Client: The target is DnaJ homolog subfamily C GRV2-like isoform X1 from Sesamum indicum, possibly just one domain: MVADSSGLLILLQLLHSSPSCREGALHVLYALASTPELAWAAAKHGGLVFILEVLLPIQEEIPLQQRAAAASLLGKLVGQTMHGPRVAISLARFLPDFLVSVIRDGPGEAVVIALEQTTKLLN

The starting nanobody is: QVQLQESGGGLVQAGGSLRLSCAVSGINFIFLRFYWYRQAPGKQRELVAIIGPGGQTKYADSAKGRFTISRDNTKNTVYLQMDNLKPEDTAVYYCNARMLAREYWGQGTQVTVSS

Modelled complex:
């Protein structure tokens, strides 16, 4: 059930639900990212937007630990041997938009985390 | 073209209720985070409520306990249920949608609460 397109979309949407649902969604997504086809399915189109928005500074009620987990998830998706380059290209499409949001609205620590993760993902 | 169209405003007596709607077209609704703002004459625009793509909500202190934001992904519509309305709730209410740095605004709907 969670492996089909509908299940993955629901899982990605849970990243923006309660803190306990987000914690579970991050753990499941991280585990799924080990499977190349599921990693790509989670990352393609708008899936990366759901993950990137966990890092946005206007989400002040998201614990730093969960933001770090979202950044680690992005790194795992980009690091996929089979689809990592495809994920990286898709992520690069959204990064300028994300960085503008962080720079415009973010506290300093969120900006630093976002820039560090962006640098890792692009290199 | 992305459009946000608010409706449901009007004149209501104090203690009454209204339900505002914000219909969205031209973009995939499920990715959007929605905000309701309001602006009274001569005042700064202020945040009322937020709803995220997964349904997480947040409210300004002035709205807590009286207003409920919700979304219907099948109708591409966001709602603001406003109960126990007071004259100080009189304002133009704006729907705002965001996806990362992309931001979209409706034209606003007038809410007037008479004593």
């Amino acid at each position: 059930m969670v492996a089909d397109s509908s299940g993955l979309l629901i899982l990605l949407q849970l990243l923006h639900s309660s803190p306990s649902c987000r914690e579970g969604a991050l753990h499941v997504l991280y585990a799924l990212a080990s499977t190349p086809e599921l990693a790509w399915a989670a990352a393609k189109h708008g899936g990366l937007v759901f993950i990137l928005e966990v890092l946005l500074p206007i989400q002040e009620e998201i614990p730093l630990q969960q933001r770090a987990a979202a950044a680690s998830l992005l790194g795992k998706l980009v690091g996929q041997t089979m689809h990592g380059p495809r994920v990286a290209i898709s992520l690069a499409r959204f990064l300028p938009d994300f960085l503008v949001s962080v720079i415009r609205d973010g506290p300093g620590e969120a900006v630093v985390i976002a820039l560090e993760q962006t640098t890792k993902l692009l290199n | 073209q992305v459009q946000l169209q608010e409706s449901g405003g009007g004149l209501v007596q104090a203690g009454g209720s209204l339900r505002l709607s914000c219909a969205v077209s031209g973009i995939n609704f499920i990715f959007l985070r929605f905000y309701w703002y309001r602006q009274a004459p001569g005042k700064q625009r202020e945040l009322v409520a937020i709803i995220g793509p997964g349904g997480q909500t947040k409210y300004a202190d002035s709205a807590k306990g009286r207003f409920t934001i919700s979304r219907d992904n099948t109708k591409n519509t966001v709602y603001l249920q406003m109960d126990n309305l007071k004259p100080e709730d009189t304002a133009v209410y704006y729907c705002n949608a965001r996806m990362l740095a992309r931001e979209y605004w409706g034209q606003g709907t007038q809410v007037t609460v008479s004593s």

How does it sit?

Consultant: Numbering each chain sequentially, binder F31 and P53 rest against target F50, while L100 lies among target V49, L52, F94 and F98. Binder R33, K58 and R102 form salt bridges with target E53, E61 and D97, respectively. All structures and outcomes here are computed rather than measured, so they may be mistaken.

Client: The first step is I30V, R33N and R102N. Binder I30 touches target L9, and the arginines pair with target E53 and D97. What's the verdict?

Consultant: Unfavourable, with much weaker predicted binding and no reliable pose. Removing both charges may contribute.

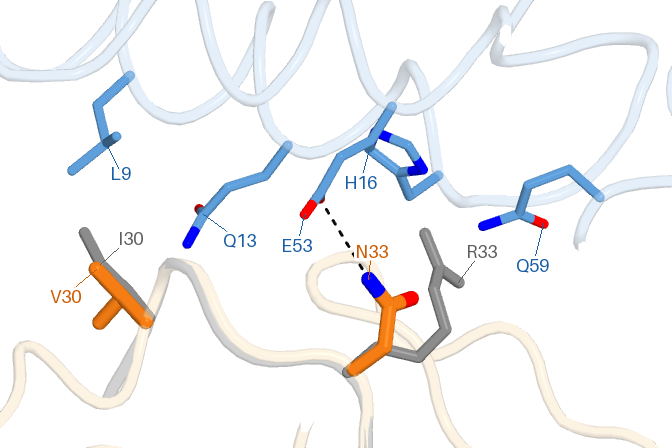
R33N and I30V near target L9, H16 and E53, with old side chains gray, new ones orange and target residues blue. The close-ups each come from a single predicted structure, whose polar contacts are dashed; the discussion ignores those that don't recur across predictions.

Client: Explain what F29L, P53L and Q56V do. F29 has no steady partner, P53 meets target H16 and F50, and Q56 hydrogen-bonds to target H16 and R22.

Consultant: They enhance predicted binding, giving us a new parent sequence. L29 stays uninvolved and V56 gives up the hydrogen bonds, but L53 also reaches target E53. Leucine's longer reach may help, though it isn't tested alone.

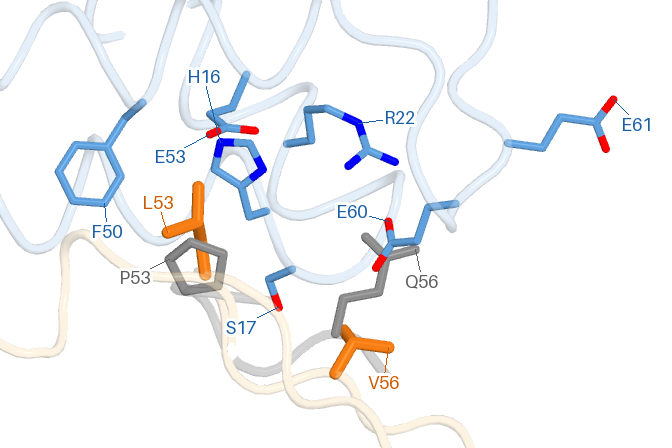
P53L and Q56V near target H16, R22, F50 and E53.

Client: Suppose I30T, F31M and Y35L are introduced. I30 now touches target Q13 and F50, F31 meets G46 and F50, and Y35 grazes Q59. What happens?

Consultant: Binding would probably weaken. T30 only brushes target F50, M31 loses it, and L35 has no steady partner. That exposed ring seems to want hydrophobic cover.

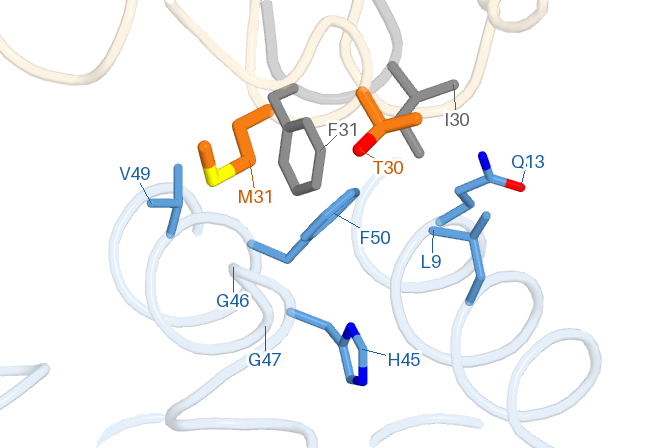
F31M and I30T near target Q13, G46 and F50.

Client: R33 pairs with target E53, and L100 sits against target L52, F94 and F98. Does the R33M, L100F variant retain less affinity than the parent sequence?

Consultant: Yes, it is predicted to retain less. F100 adds target V49 and L56 but drops its backbone hydrogen bonds, while uncharged M33 loses the salt bridge. Either could be responsible.

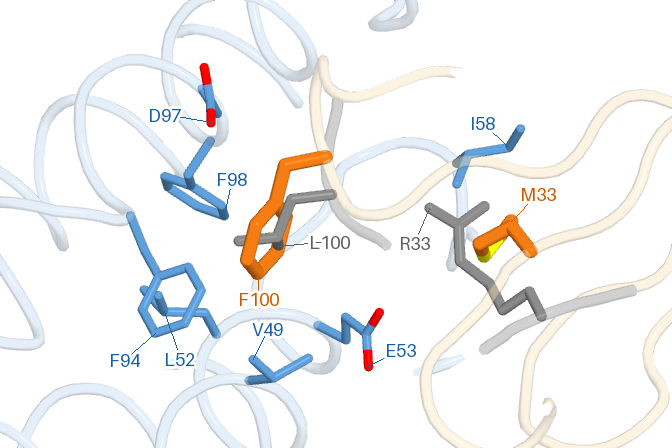
L100F and R33M near target V49, E53, F94 and F98.

Client: Is V56S with L100F an improvement? V56 skims target H16 and S17, and L100 occupies that same hydrophobic patch.

Consultant: Yes, a predicted improvement, and it becomes the parent sequence. S56 makes no steady contact, while F100 again adds target V49 and L56. The larger ring probably fills the patch better, which points to R33M as the previous step's problem.

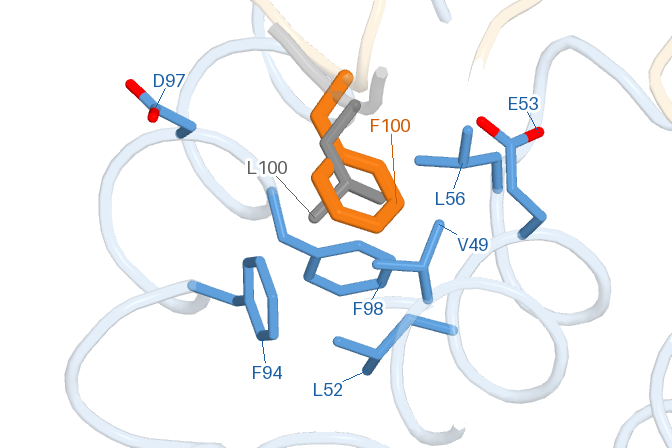
L100F near target V49, L56, F94 and F98.

Client: What's the verdict on F31V, L53P and F100L? F31 and L53 flank target F50, and F100 covers the patch around F94.

Consultant: Strongly unfavourable in the prediction, with no dependable pose. Shrinking these side chains together plausibly removes too much hydrophobic contact.

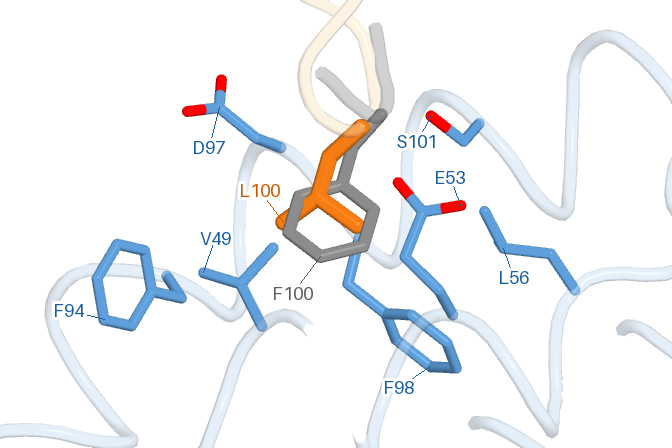
F100L near target V49, L56, F94 and F98.

Client: Explain what L53Y, M99R and R102T do. L53 touches target H16, F50 and E53, M99 meets V49 and F94, and R102 pairs with D97.

Consultant: They impair predicted binding. Y53 hydrogen-bonds to target E53 but leaves F50, and T102 swaps the salt bridge for hydrogen bonds. R99 keeps methionine's partners, though its charge may suit them poorly.

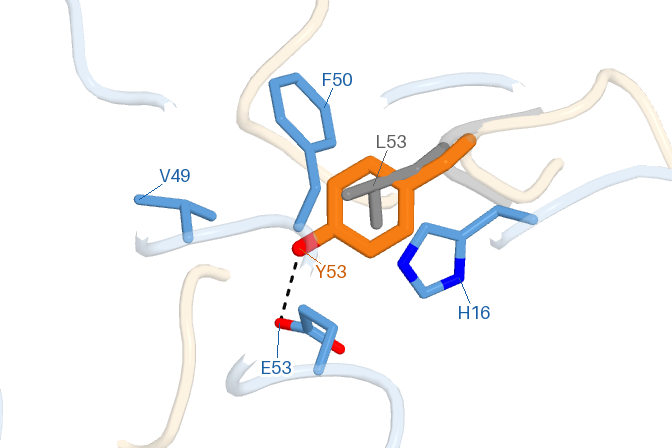
L53Y near target H16, F50 and E53.

Client: Suppose L53Y and R102T replace those same residues alongside L29F, at a position without steady contact. What happens?

Consultant: Binding would probably weaken greatly. Y53 keeps target F50 here, but T102 only grazes D97, and binder F100 loses target L52 and L56. F29 still has no partner, so the contacts don't single out a cause.

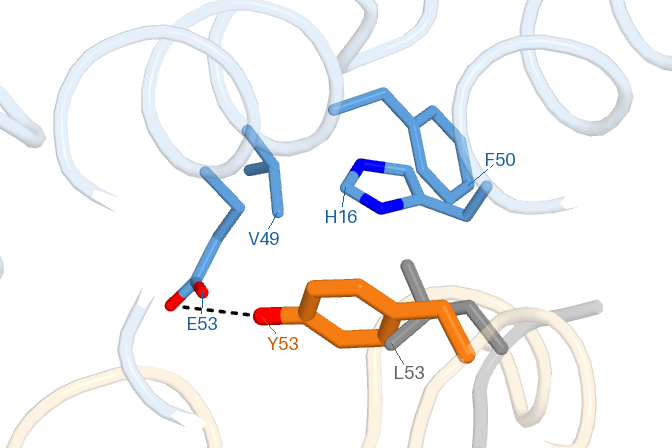
L53Y near target H16, V49, F50 and E53.

Client: R33 and R102 pair with target E53 and D97. Does the R33K, R102W variant retain less affinity?

Consultant: Yes, far less is predicted. K33 preserves its salt bridge, while W102 lies against target D97 and hydrogen-bonds to it. Tryptophan may be too bulky, but the contacts don't explain so large a drop.

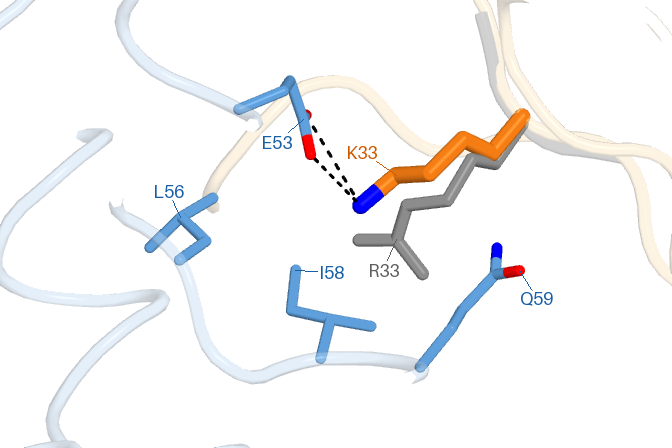
R33K near target E53, I58 and Q59.

Client: Do G52N, S56V and R102S improve on the parent sequence? G52 and S56 lack steady partners, and R102 pairs with target D97.

Consultant: Yes, the prediction improves, and this becomes the parent sequence. N52 hydrogen-bonds to the backbone of target H16, and V56 skims H16 and S17. S102 and the A101 backbone hydrogen-bond to target D97, and the F100 backbone to E53. Together these bonds may outweigh the lost salt bridge.

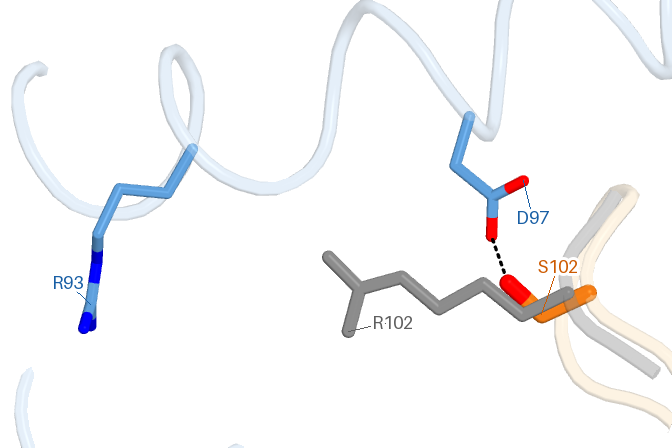
R102S near target R93 and D97.

Client: What's the verdict on F31N and L53R? F31 touches target G46, V49 and F50, and L53 meets H16, F50 and E53.

Consultant: Unfavourable, with much weaker predicted binding. R53 gains a salt bridge to target E53 but leaves H16, N31 leaves F50, and binder K58 loses its salt bridge. Polar side chains seem poorly suited around F50.

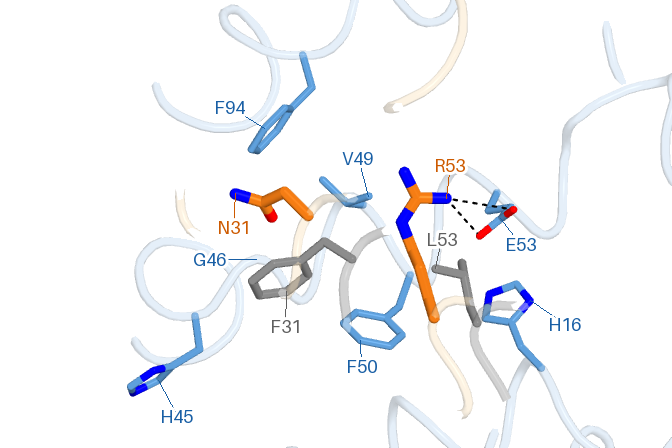
L53R and F31N near target H16, F50 and E53.

Client: Explain what I30S and M99V do. I30 rests on target F50, and M99 on V49.

Consultant: They sharply impair predicted binding. Both replacements merely brush the target, probably because they are too short to cover these hydrophobic residues.

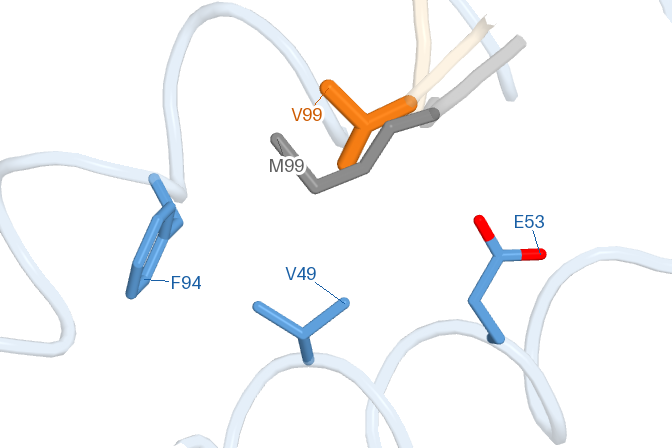
M99V near target V49, E53 and F94.

Client: Suppose G54Q, F100Y and S102K are introduced. G54 grazes target Q13 and H16, F100 fills the hydrophobic patch, and S102 bonds to target D97. What happens?

Consultant: Binding would probably weaken greatly, and no convincing pose emerges. Burying tyrosine's hydroxyl or crowding the small positions could each be costly.

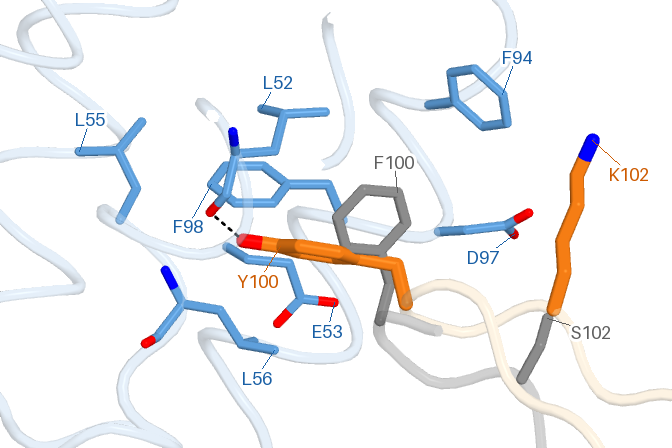
F100Y and S102K near target L52, F94, D97 and F98.

Client: L53 meets target F50, V56 skims H16, and F100 spans the patch. Does the L53H, V56S, F100L variant retain less affinity?

Consultant: Yes, much less is predicted. H53 hydrogen-bonds to target Q13 and E53 and S56 stays peripheral, but L100 loses target V49, L56 and F98. An underfilled patch is a plausible cause.

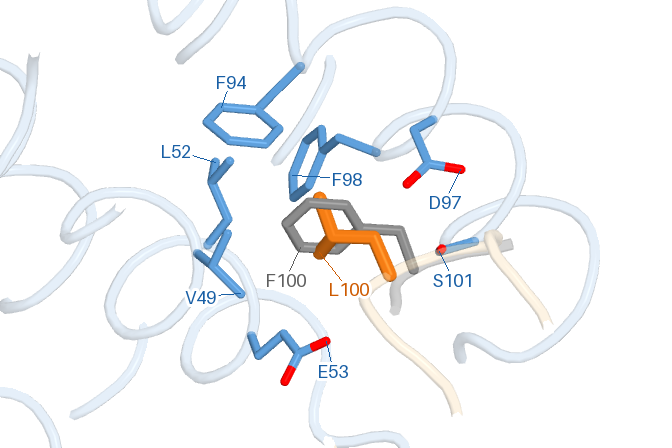
F100L near target V49, F94 and F98.

Client: Are F31Y, F100M and A101D an improvement? F31 touches target F50, F100 fills the patch, and A101 sits against target D97 and V100.

Consultant: No, a large predicted setback. Y31 gains a hydrogen bond to the backbone of target H45, but M100 loses V49 and L56. D101 also puts an acid beside target D97, where repulsion is likely.

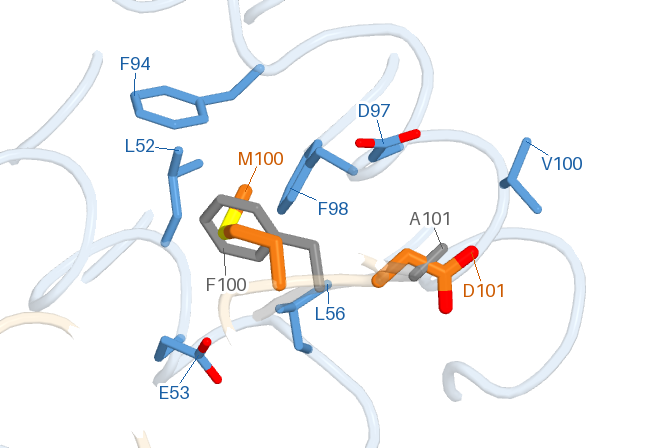
F100M and A101D near target L56, F94, D97 and V100.

Client: What's the verdict on F31P, L53P and K58A? F31 and L53 flank target F50, and K58 pairs with E61.

Consultant: Unfavourable, with far weaker predicted binding. Both prolines keep target F50, but P31 loses G46, P53 loses H16 and E53, and A58 has no salt bridge. These losses probably add up.

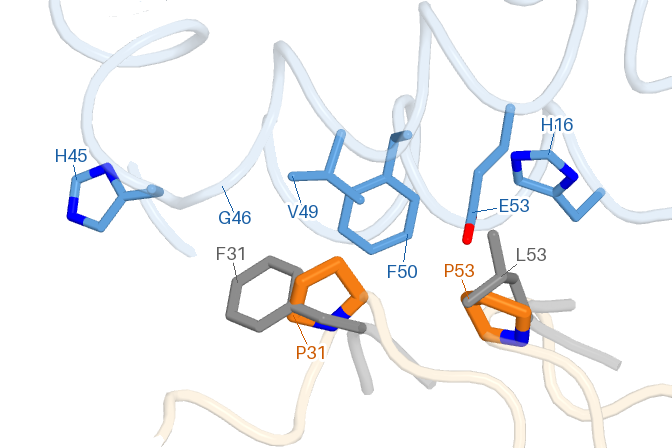
F31P and L53P near target H16, G46, F50 and E53.

Client: Explain what I30Q, L53Y and F100L do. I30 and L53 touch target F50, and F100 covers the patch.

Consultant: They severely impair predicted binding, leaving the pose uncertain. More polarity near target F50 and a smaller side chain in the patch may both contribute.

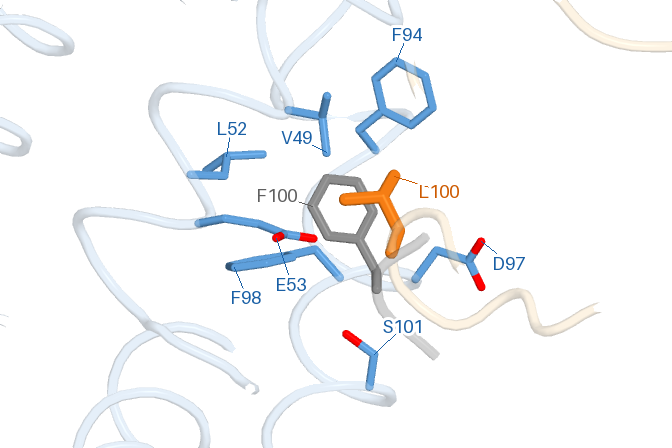
F100L near target V49, L52, F94 and F98.

Client: Suppose R33Q and G54N are introduced. R33 touches target I58 and pairs with E53, while G54 grazes Q13 and H16. What happens?

Consultant: Binding would probably weaken greatly, with no trustworthy pose. Glutamine cannot form the salt bridge, and position 54 may need glycine's small size.

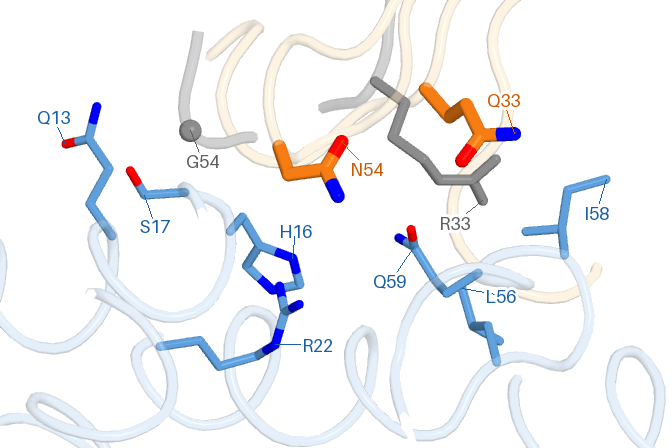
R33Q and G54N near target Q13, H16 and I58.

Client: Which design is best overall?

Consultant: The one carrying F29L, G52N, P53L, Q56V, L100F and R102S. Its interface is confidently modelled, and it is predicted to bind far better than the start: QVQLQESGGGLVQAGGSLRLSCAVSGINLIFLRFYWYRQAPGKQRELVAIINLGGVTKYADSAKGRFTISRDNTKNTVYLQMDNLKPEDTAVYYCNARMFASEYWGQGTQVTVSS

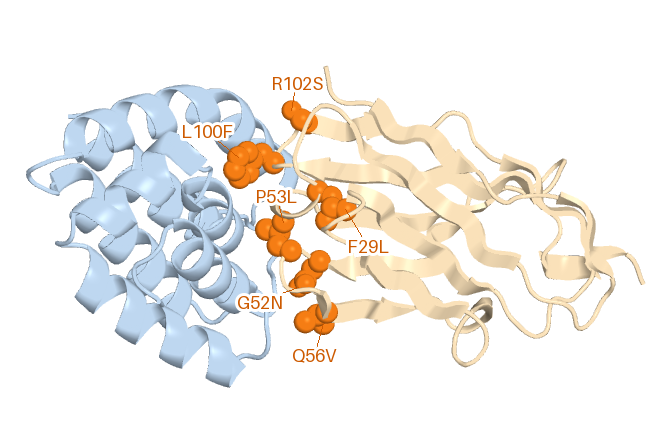
The final complex, with the target pale blue, the binder pale orange and side chains that differ from the start as orange spheres.

Client: What does this target want from a binder?

Consultant: The predictions favor hydrophobic cover: binder F100 in the patch formed by target V49, L52, L56, F94 and F98, M99 against V49, and I30, F31 and L53 around F50. Around that, they favor binder R33 and K58 pairing with target E53 and E61, N52 bonding to the H16 backbone, and small A101 and S102 bonding to D97. Binder position 56 accepts serine or valine.

They disfavor shrinking the hydrophobic residues or making them polar, replacing R33, enlarging G54, and placing an acid beside target D97. Since every step combines substitutions, each individual preference remains an inference.